# Nanobody mutations at a thioesterase interface

The target was a thioesterase from Phnomibacter.

Target sequence: MPRIKIPQLSHYPFSVDIPVRISDLNYADHVGNDSFLSIMHDARMLYLMSRGYSEMNVEGFGLIMADAGVEYKAQLKYGDVVKVEVGLDDFSSVGFDVYYRLTVQRNGQHKIAALGKTGMVLFDFQAQKMTPISDELKARLIG

Starting nanobody binder, numbered sequentially along the chain: EVQLVESGGGVVQPGGSLRLSCVASRITVRGQNMAWYRQTPGNQRDWLATIMSSGVTVYADSVKGRFTVSRDNAKNTVYLQMNSLRPEDTALYYCRDVDGDYWGQGTLVTVSS

Structure prediction before any mutation:
């Protein structure tokens, strides 16, 4: 199985600074691998909030995560503030990918700590099925 | 019926400060993702700040360093402290319970000399 390679986007329209919490640390005082997914989740929620949405309400529909991938490049530690850049790409009829670039400042330089990707599907919870993304909704998501 | 009631808006000079309050009923603000937005006439609501269920606070670039979101669980209230106000901060300010998708009625802030 080849190693996971997560592409970087040419442009990320959304950025947020997320401080590392004590709950993100394992007992060895480093951010655990599962905590990277939690940081990505927070950034995705904030992206949706910036469009007036939430994961349970994108114009009456929800988002379900179909897959996830992370390419780890550096450790995070308590006291870090992680800049998470978020962008959408690879739209299909019912879904899209969210791309994440996590960076920290080290000695005055930006260092990539991780690259991430989550596959999202638009879902109608009442009908219990995937729902098409209209061109209008795509435009509002991208903004 | 869930209610969010914003208050604390008013008229203030540039450089001034205001503290907005959002009092919740029929929900608790503890453990909710709570956010502040603002809206000018003819425009969509702009996201400003979120206090996440975890307690982490996050800000839009336009207000970072000037605005602070907080919550007081005992009073079931979320606050927005606004400092160094500018004329472009003039807007109707809304509180939102993001998880429940509830909005308040808004409180008007006017920044003018």
């Amino acid at each position: 199985m080849p190693r996971i390679k997560i592409p970087q986007l040419s442009h990320y329209p959304f950025s947020v600074d997320i401080p590392v919490r004590i709950s993100d640390l394992n007992y060895a005082d480093h951010v655990g691998n599962d905590s990277f997914l939690s940081i990505m989740h927070d950034a995705r929620m904030l992206y949706l909030m910036s469009r007036g949405y939430s994961e349970m309400n994108v114009e009456g529909f929800g988002l379900i995560m179909a897959d996830a991938g992370v390419e780890y490049k550096a450790q995070l530690k308590y006291g870090d503030v992680v800049k998470v850049e978020v962008g959408l790409d690879d739209f299909s009829s019912v879904g899209f990918d969210v791309y994440y670039r996590l960076t920290v400042q080290r000695n005055g330089q930006h260092k990539i700590a991780a690259l991430g990707k989550t596959g999202m599907v638009l879902f109608d919870f009442q009908a219990q099925k995937m729902t098409p993304i209209s061109d209008e909704l795509k435009a509002r998501l991208i903004g | 019926e869930v209610q969010l009631v914003e208050s604390g808006g008013g008229v203030v000079q540039p450089g001034g400060s205001l503290r907005l309050s959002c009092v919740a009923s029929r929900i608790t603000v503890r453990g909710q993702n709570m956010a502040w937005y603002r809206q000018t006439p003819g425009n969509q609501r702009d996201w400003l700040a979120t206090i996440m269920s975890s307690g982490v606070t996050v800000y839009a670039d336009s207000v970072k360093g000037r605005f602070t979101v907080s919550r007081d669980n005992a009073k079931n209230t979320v606050y927005l402290q606004m400092n160094s106000l500018r004329p472009e901060d003039t807007a109707l300010y809304y509180c939102r319970d993001v998880d429940g998708d509830y909005w308040g009625q808004g409180t008007l802030v006017t920044v003018s000399s």

All structures and binding effects described here were predicted computationally and are not experimental findings.

## CDR2 position 58

The first design changed V to A at position 58, and the modelled interface improved greatly. Alanine kept the contacts valine had made with target V16 and L46. Nearby, binder M52 gained contact with target M45, while binder V56 lost target P19. The smaller side chain may have let CDR2 settle closer to the target helix. This became the working design.

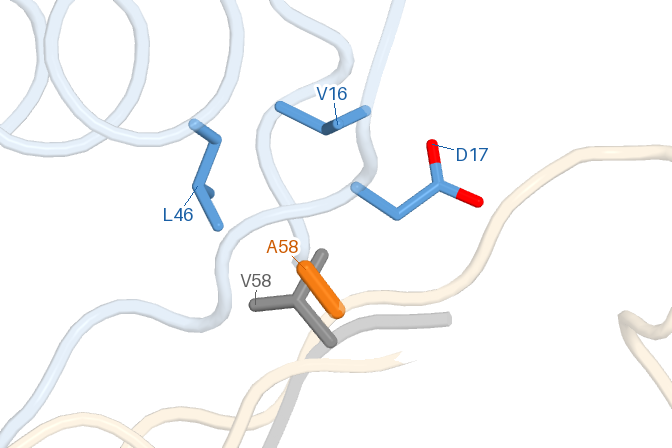
V to A at position 58 beside target V16, D17 and L46, with the old side chain gray, the new one orange and target residues blue. These views use one predicted model apiece and draw its polar contacts as dashes; a bond that most other predictions lack is treated as absent in the text.

## CDR1 and CDR2 position 56

Changing T to N at position 28 and V to A at position 56 made predicted binding much weaker. Position 28, in CDR1, had no stable target contact with either residue. Binder V56 had grazed target I18, R21 and D42, and alanine no longer reached D42. Neither mutation was kept.

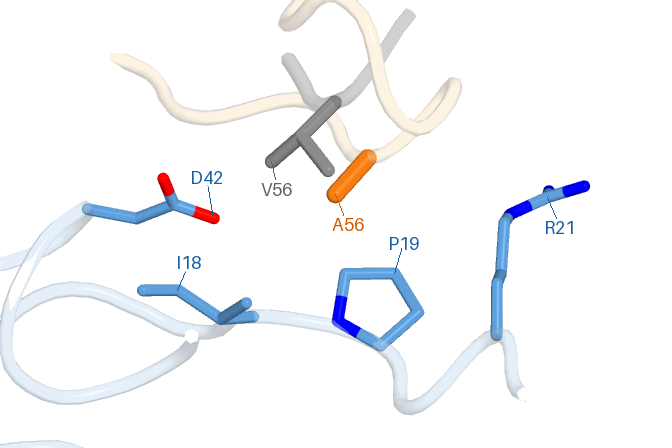
V to A at position 56, with target I18, P19, R21 and D42.

On its own, V to A at position 56 was also far inferior by the score. Here alanine made no lasting contact with the target. This mutation was therefore enough to produce a large loss, suggesting that valine's light contacts mattered in this version of CDR2. Valine stayed.

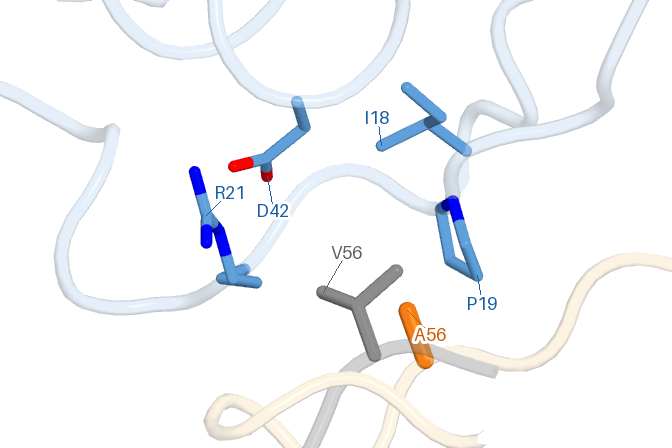
V to A at position 56 near target I18, P19, R21 and D42.

## CDR3 and the target loop

With D to L at position 101, the modelled interface deteriorated sharply. Aspartate had formed a hydrogen bond with target N57, whereas leucine could only rest against it. Binder R96 also lost its hydrogen bond to the backbone of target Y53. A nonpolar side chain seemed poorly suited to this polar contact, and D101 was retained.

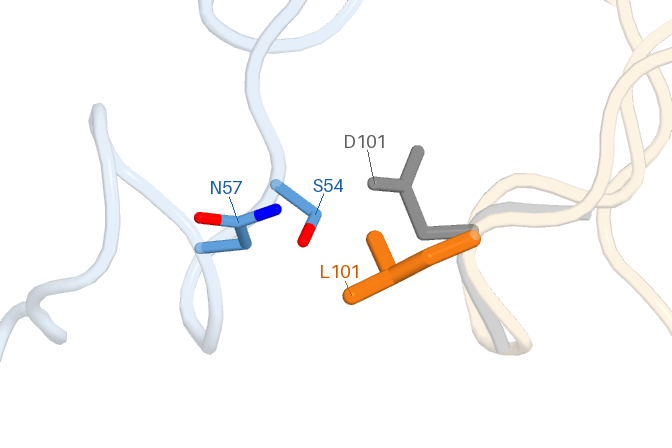
D to L at position 101, with target S54 and N57.

## The target helix and its surroundings

The next design combined M to K at position 52 with V to E at position 56, and was predicted to be highly damaging. Binder M52 had lain against target D42, M45 and L46, but the mutant could not be placed reliably, so its contacts were unknown. Burying a charge beside methionine and leucine may have been costly, although the mutations were not separated. Both were discarded.

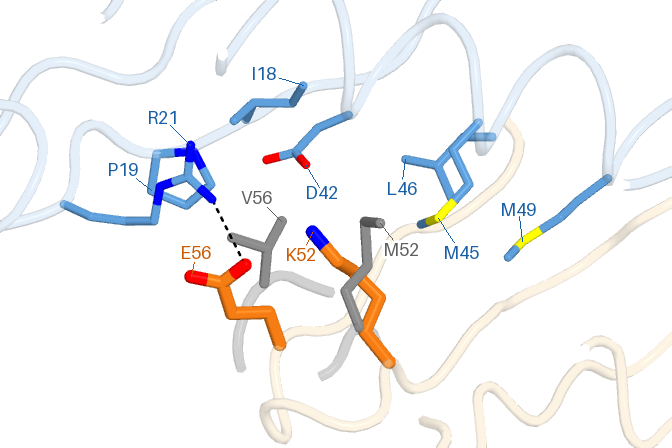
M to K at position 52 and V to E at position 56, with target residues including R21, D42, M45 and L46.

Four mutations followed together: T to S at position 50, M to L at position 52, S to N at position 54 and G to Y at position 100. Predicted binding was stronger. Binder S50 touched target L46 and M49 more lightly than threonine had. Binder L52 kept target D42 and L46 and exchanged M45 for M49, a nonpolar neighbour suited to leucine.

At binder position 54, a hydrogen bond to target R21 gave way to one with D42, while the asparagine still leaned on R21. Binder Y100, like the glycine before it, had no stable contact. No single mutation could be credited, and all four entered the working design.

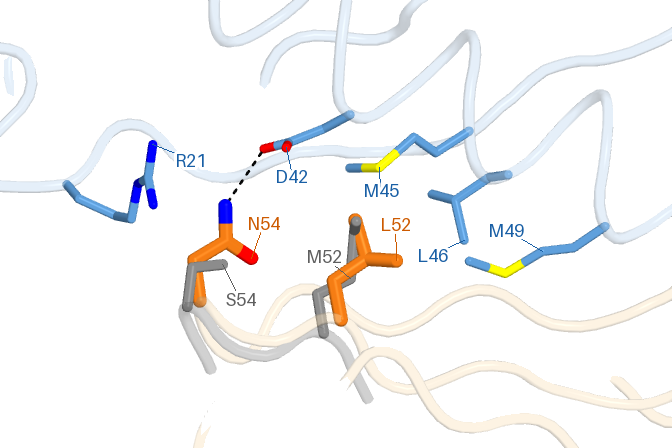
M to L at position 52 and S to N at position 54, with target R21, D42, M45, L46 and M49.

Taken alone, T to N at position 28 was predicted to be tolerated, with essentially no change. Neither side chain engaged the target, consistent with a position outside the interface. Threonine remained.

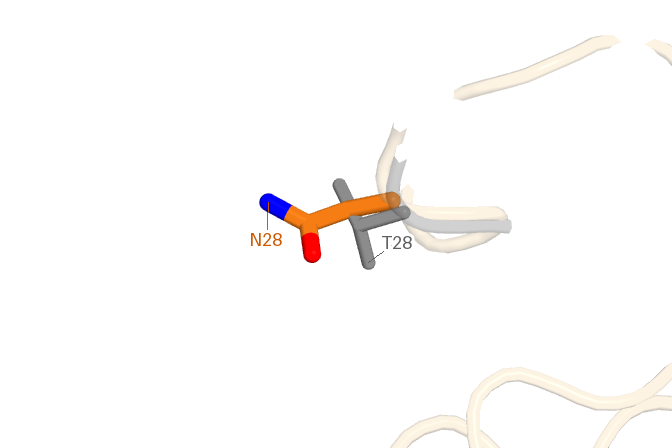
T to N at position 28, with no target residue close enough to be drawn.

Another design carried L to Q at position 52, V to I at position 56, R to D at position 96 and D to Y at position 101. It was far inferior by the score. Binder Q52 traded target M49 for M45, and I56 extended beyond target I18 to D42 and L46. Binder Y101 formed hydrogen bonds to the backbone of target N57 and E59, replacing aspartate's bond to N57.

Binder D96, however, lost contact with the target, whereas arginine had bonded to the backbone of G52 and Y53. A short acidic side chain cannot donate such bonds to backbone carbonyls. This was a plausible but unisolated cause, and the working design was unchanged.

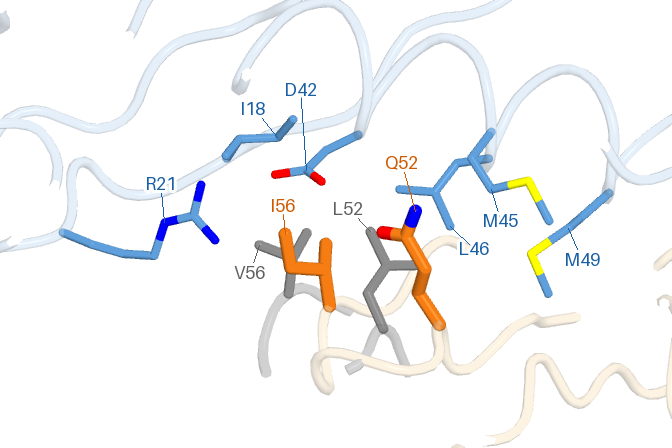
L to Q at position 52 and V to I at position 56, with target I18, R21, D42, M45, L46 and M49.

## CDR2 beside target D42

In the current working design, V to A at position 56 left predicted binding about the same. The side chain's contact moved from target I18 to D42. Binder S50 gained target M49, and V98 gained Y53 and a backbone hydrogen bond to N57. In the framework, Y37 lost its bond to the target M49 backbone, and W47 lost target F14 and M49.

These changes may have offset one another. The mutation was not adopted, but the contrast with its earlier penalty indicated that its effect depended on the surrounding residues.

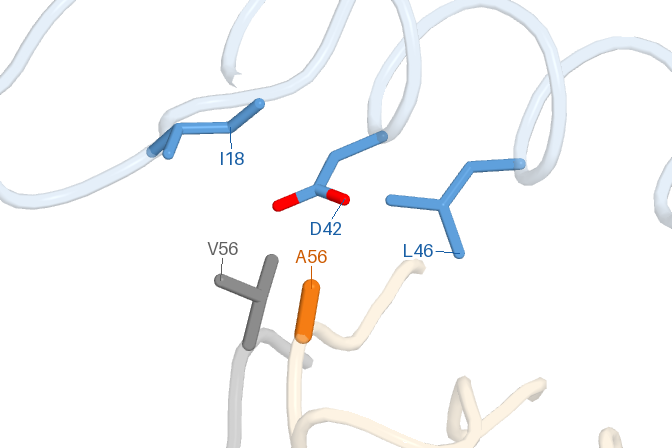
V to A at position 56, with target I18, D42 and L46.

Pairing N to S at position 54 with V to A at position 56 was predicted to be advantageous. The restored serine kept the hydrogen bond to target D42 without asparagine's contact with R21. Alanine again moved from target I18 to D42, the same framework contacts were lost, and binder N33 gained target M45.

Since alanine alone had been neutral, serine appeared to make the difference in this setting, perhaps by bonding to D42 with less bulk. Both mutations joined the working design.

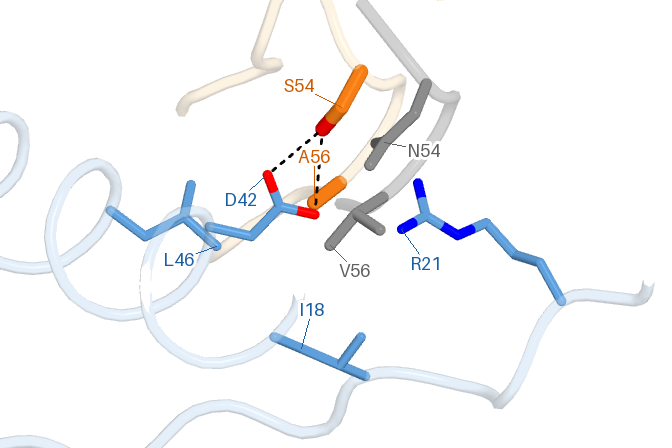
N to S at position 54 and V to A at position 56, with target I18, R21, D42 and L46.

After N to W at position 33 and L to F at position 52, the modelled interface deteriorated severely. Binder N33 and L52 had both rested on target M45 and M49, with L52 also covering D42 and L46. No dependable binding pose emerged for the mutant. The aromatic rings may together have overfilled the space against the helix, and neither was kept.

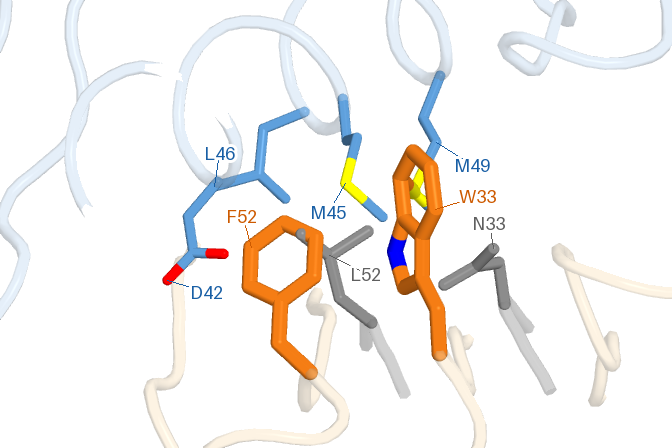
L to F at position 52 and N to W at position 33, with target D42, M45, L46 and M49.

Substituting S to T at position 54 made little difference by the score. Threonine preserved the hydrogen bond to target D42 and added some packing against it. The hydroxyl common to both residues seemed sufficient, and serine stayed.

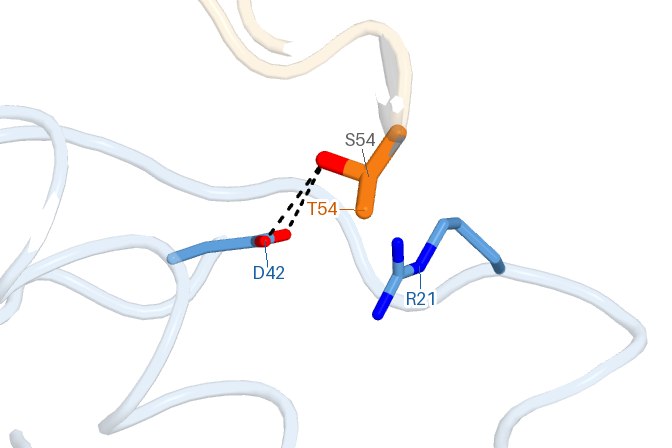
S to T at position 54, with target R21 and D42.

## CDR1 and CDR3 around target M45 and M56

One design introduced N to M at position 33, R to T at position 96, D to V at position 99 and D to H at position 101. Predicted binding was much weaker. The binder shifted on the target, with M33 contacting D42 and M45 in place of M45 and M49. Binder L52 lost both of those methionines.

Binder T96 only brushed target M49, giving up arginine's bond to the G52 backbone. Binder V99 lost aspartate's hydrogen bond to target S54 and its contact with M56, while H101 lay against target S54 instead of grazing N57. Losing the polar CDR3 anchors may have allowed the shift, although individual effects were unresolved. None of these mutations was carried forward.

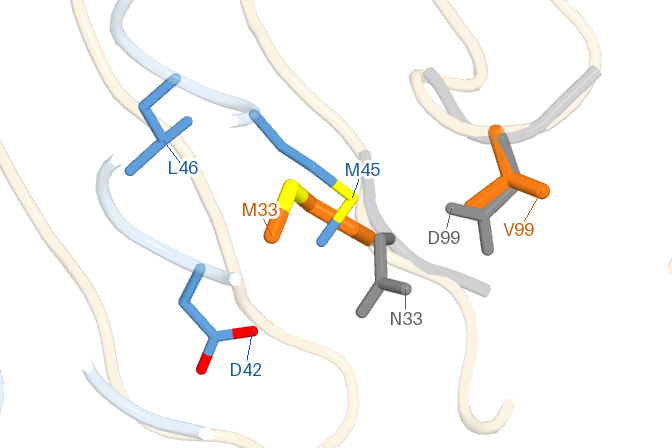
N to M at position 33 and D to V at position 99, with the old binder laid onto the new pose and target D42, M45 and L46 drawn.

The single mutation D to W at position 99 was predicted to be damaging. Tryptophan lost the hydrogen bond to target S54 and made only slight contact with M56. Binder Y37 and W47 gained contacts, but N33, A56 and V98 lost some. This site appeared to suit a small hydrogen-bond acceptor better than a large ring, and aspartate was retained.

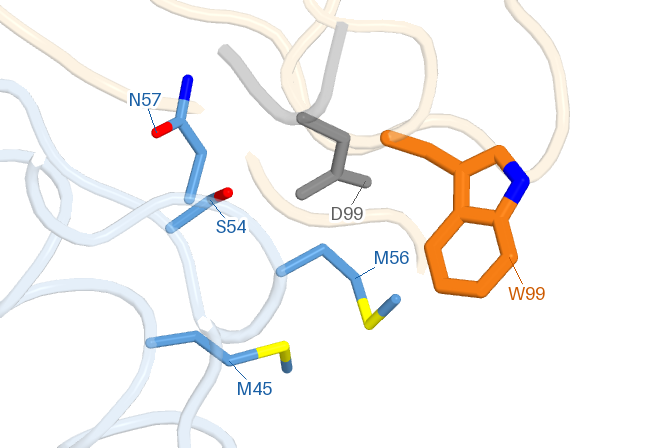
D to W at position 99, with target M45, S54, M56 and N57.

With Y to F at position 100, the modelled interface was essentially unchanged. Tyrosine lay against target M56 in the working design, and phenylalanine did the same. Aromatic rings pack well against methionine, and the hydroxyl appeared dispensable. Tyrosine remained.

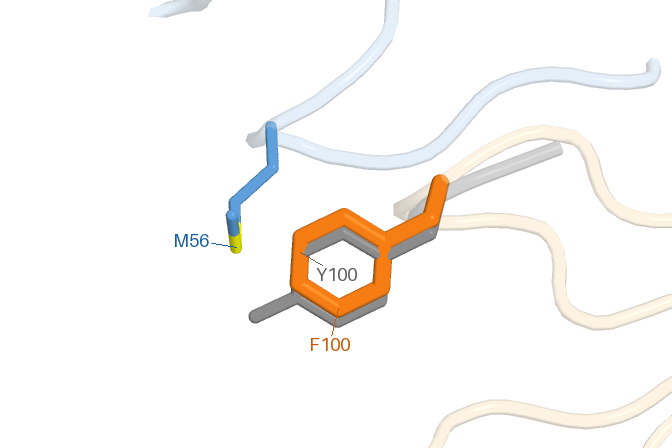
Y to F at position 100, with target M56.

## The complex and the target's preferences

The best design was the one that paired S54 with A56. It differed from the start by S50, L52, A56, A58 and Y100, was far superior to it by the score, and had a confidently predicted interface.

Final binder sequence: EVQLVESGGGVVQPGGSLRLSCVASRITVRGQNMAWYRQTPGNQRDWLASILSSGATAYADSVKGRFTVSRDNAKNTVYLQMNSLRPEDTALYYCRDVDYDYWGQGTLVTVSS

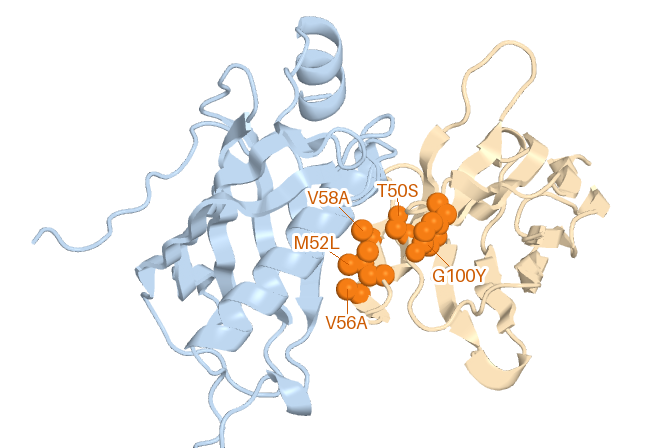
The whole final complex, with the target pale blue, the binder pale orange and side chains that differ from the start as orange spheres.

Against the target helix bearing D42, M45, L46 and M49, the predictions favored compact side chains. Binder L52 supplied nonpolar contact across this surface, flanked by N33 and S50, while A58 against target L46 gave the clearest single gain. Target D42 suited a small hydroxyl, serine or threonine, at binder position 54. Alanine at position 56 was acceptable only in the remodelled CDR2.

At the target loop from G52 to N57, the predictions favored keeping polar CDR3 residues: R96 for the G52 backbone, D99 for target S54 and D101 near N57, although that last contact had become slight. Binder V98 packed against target M49 and Y53, and either Y or F at position 100 covered target M56.

The predictions argued against tryptophan at position 99 and leucine at position 101. Less conclusively, because the mutations came in combination, they also disfavored removing R96, placing charges at positions 52 and 56, and placing aromatic rings at positions 33 and 52.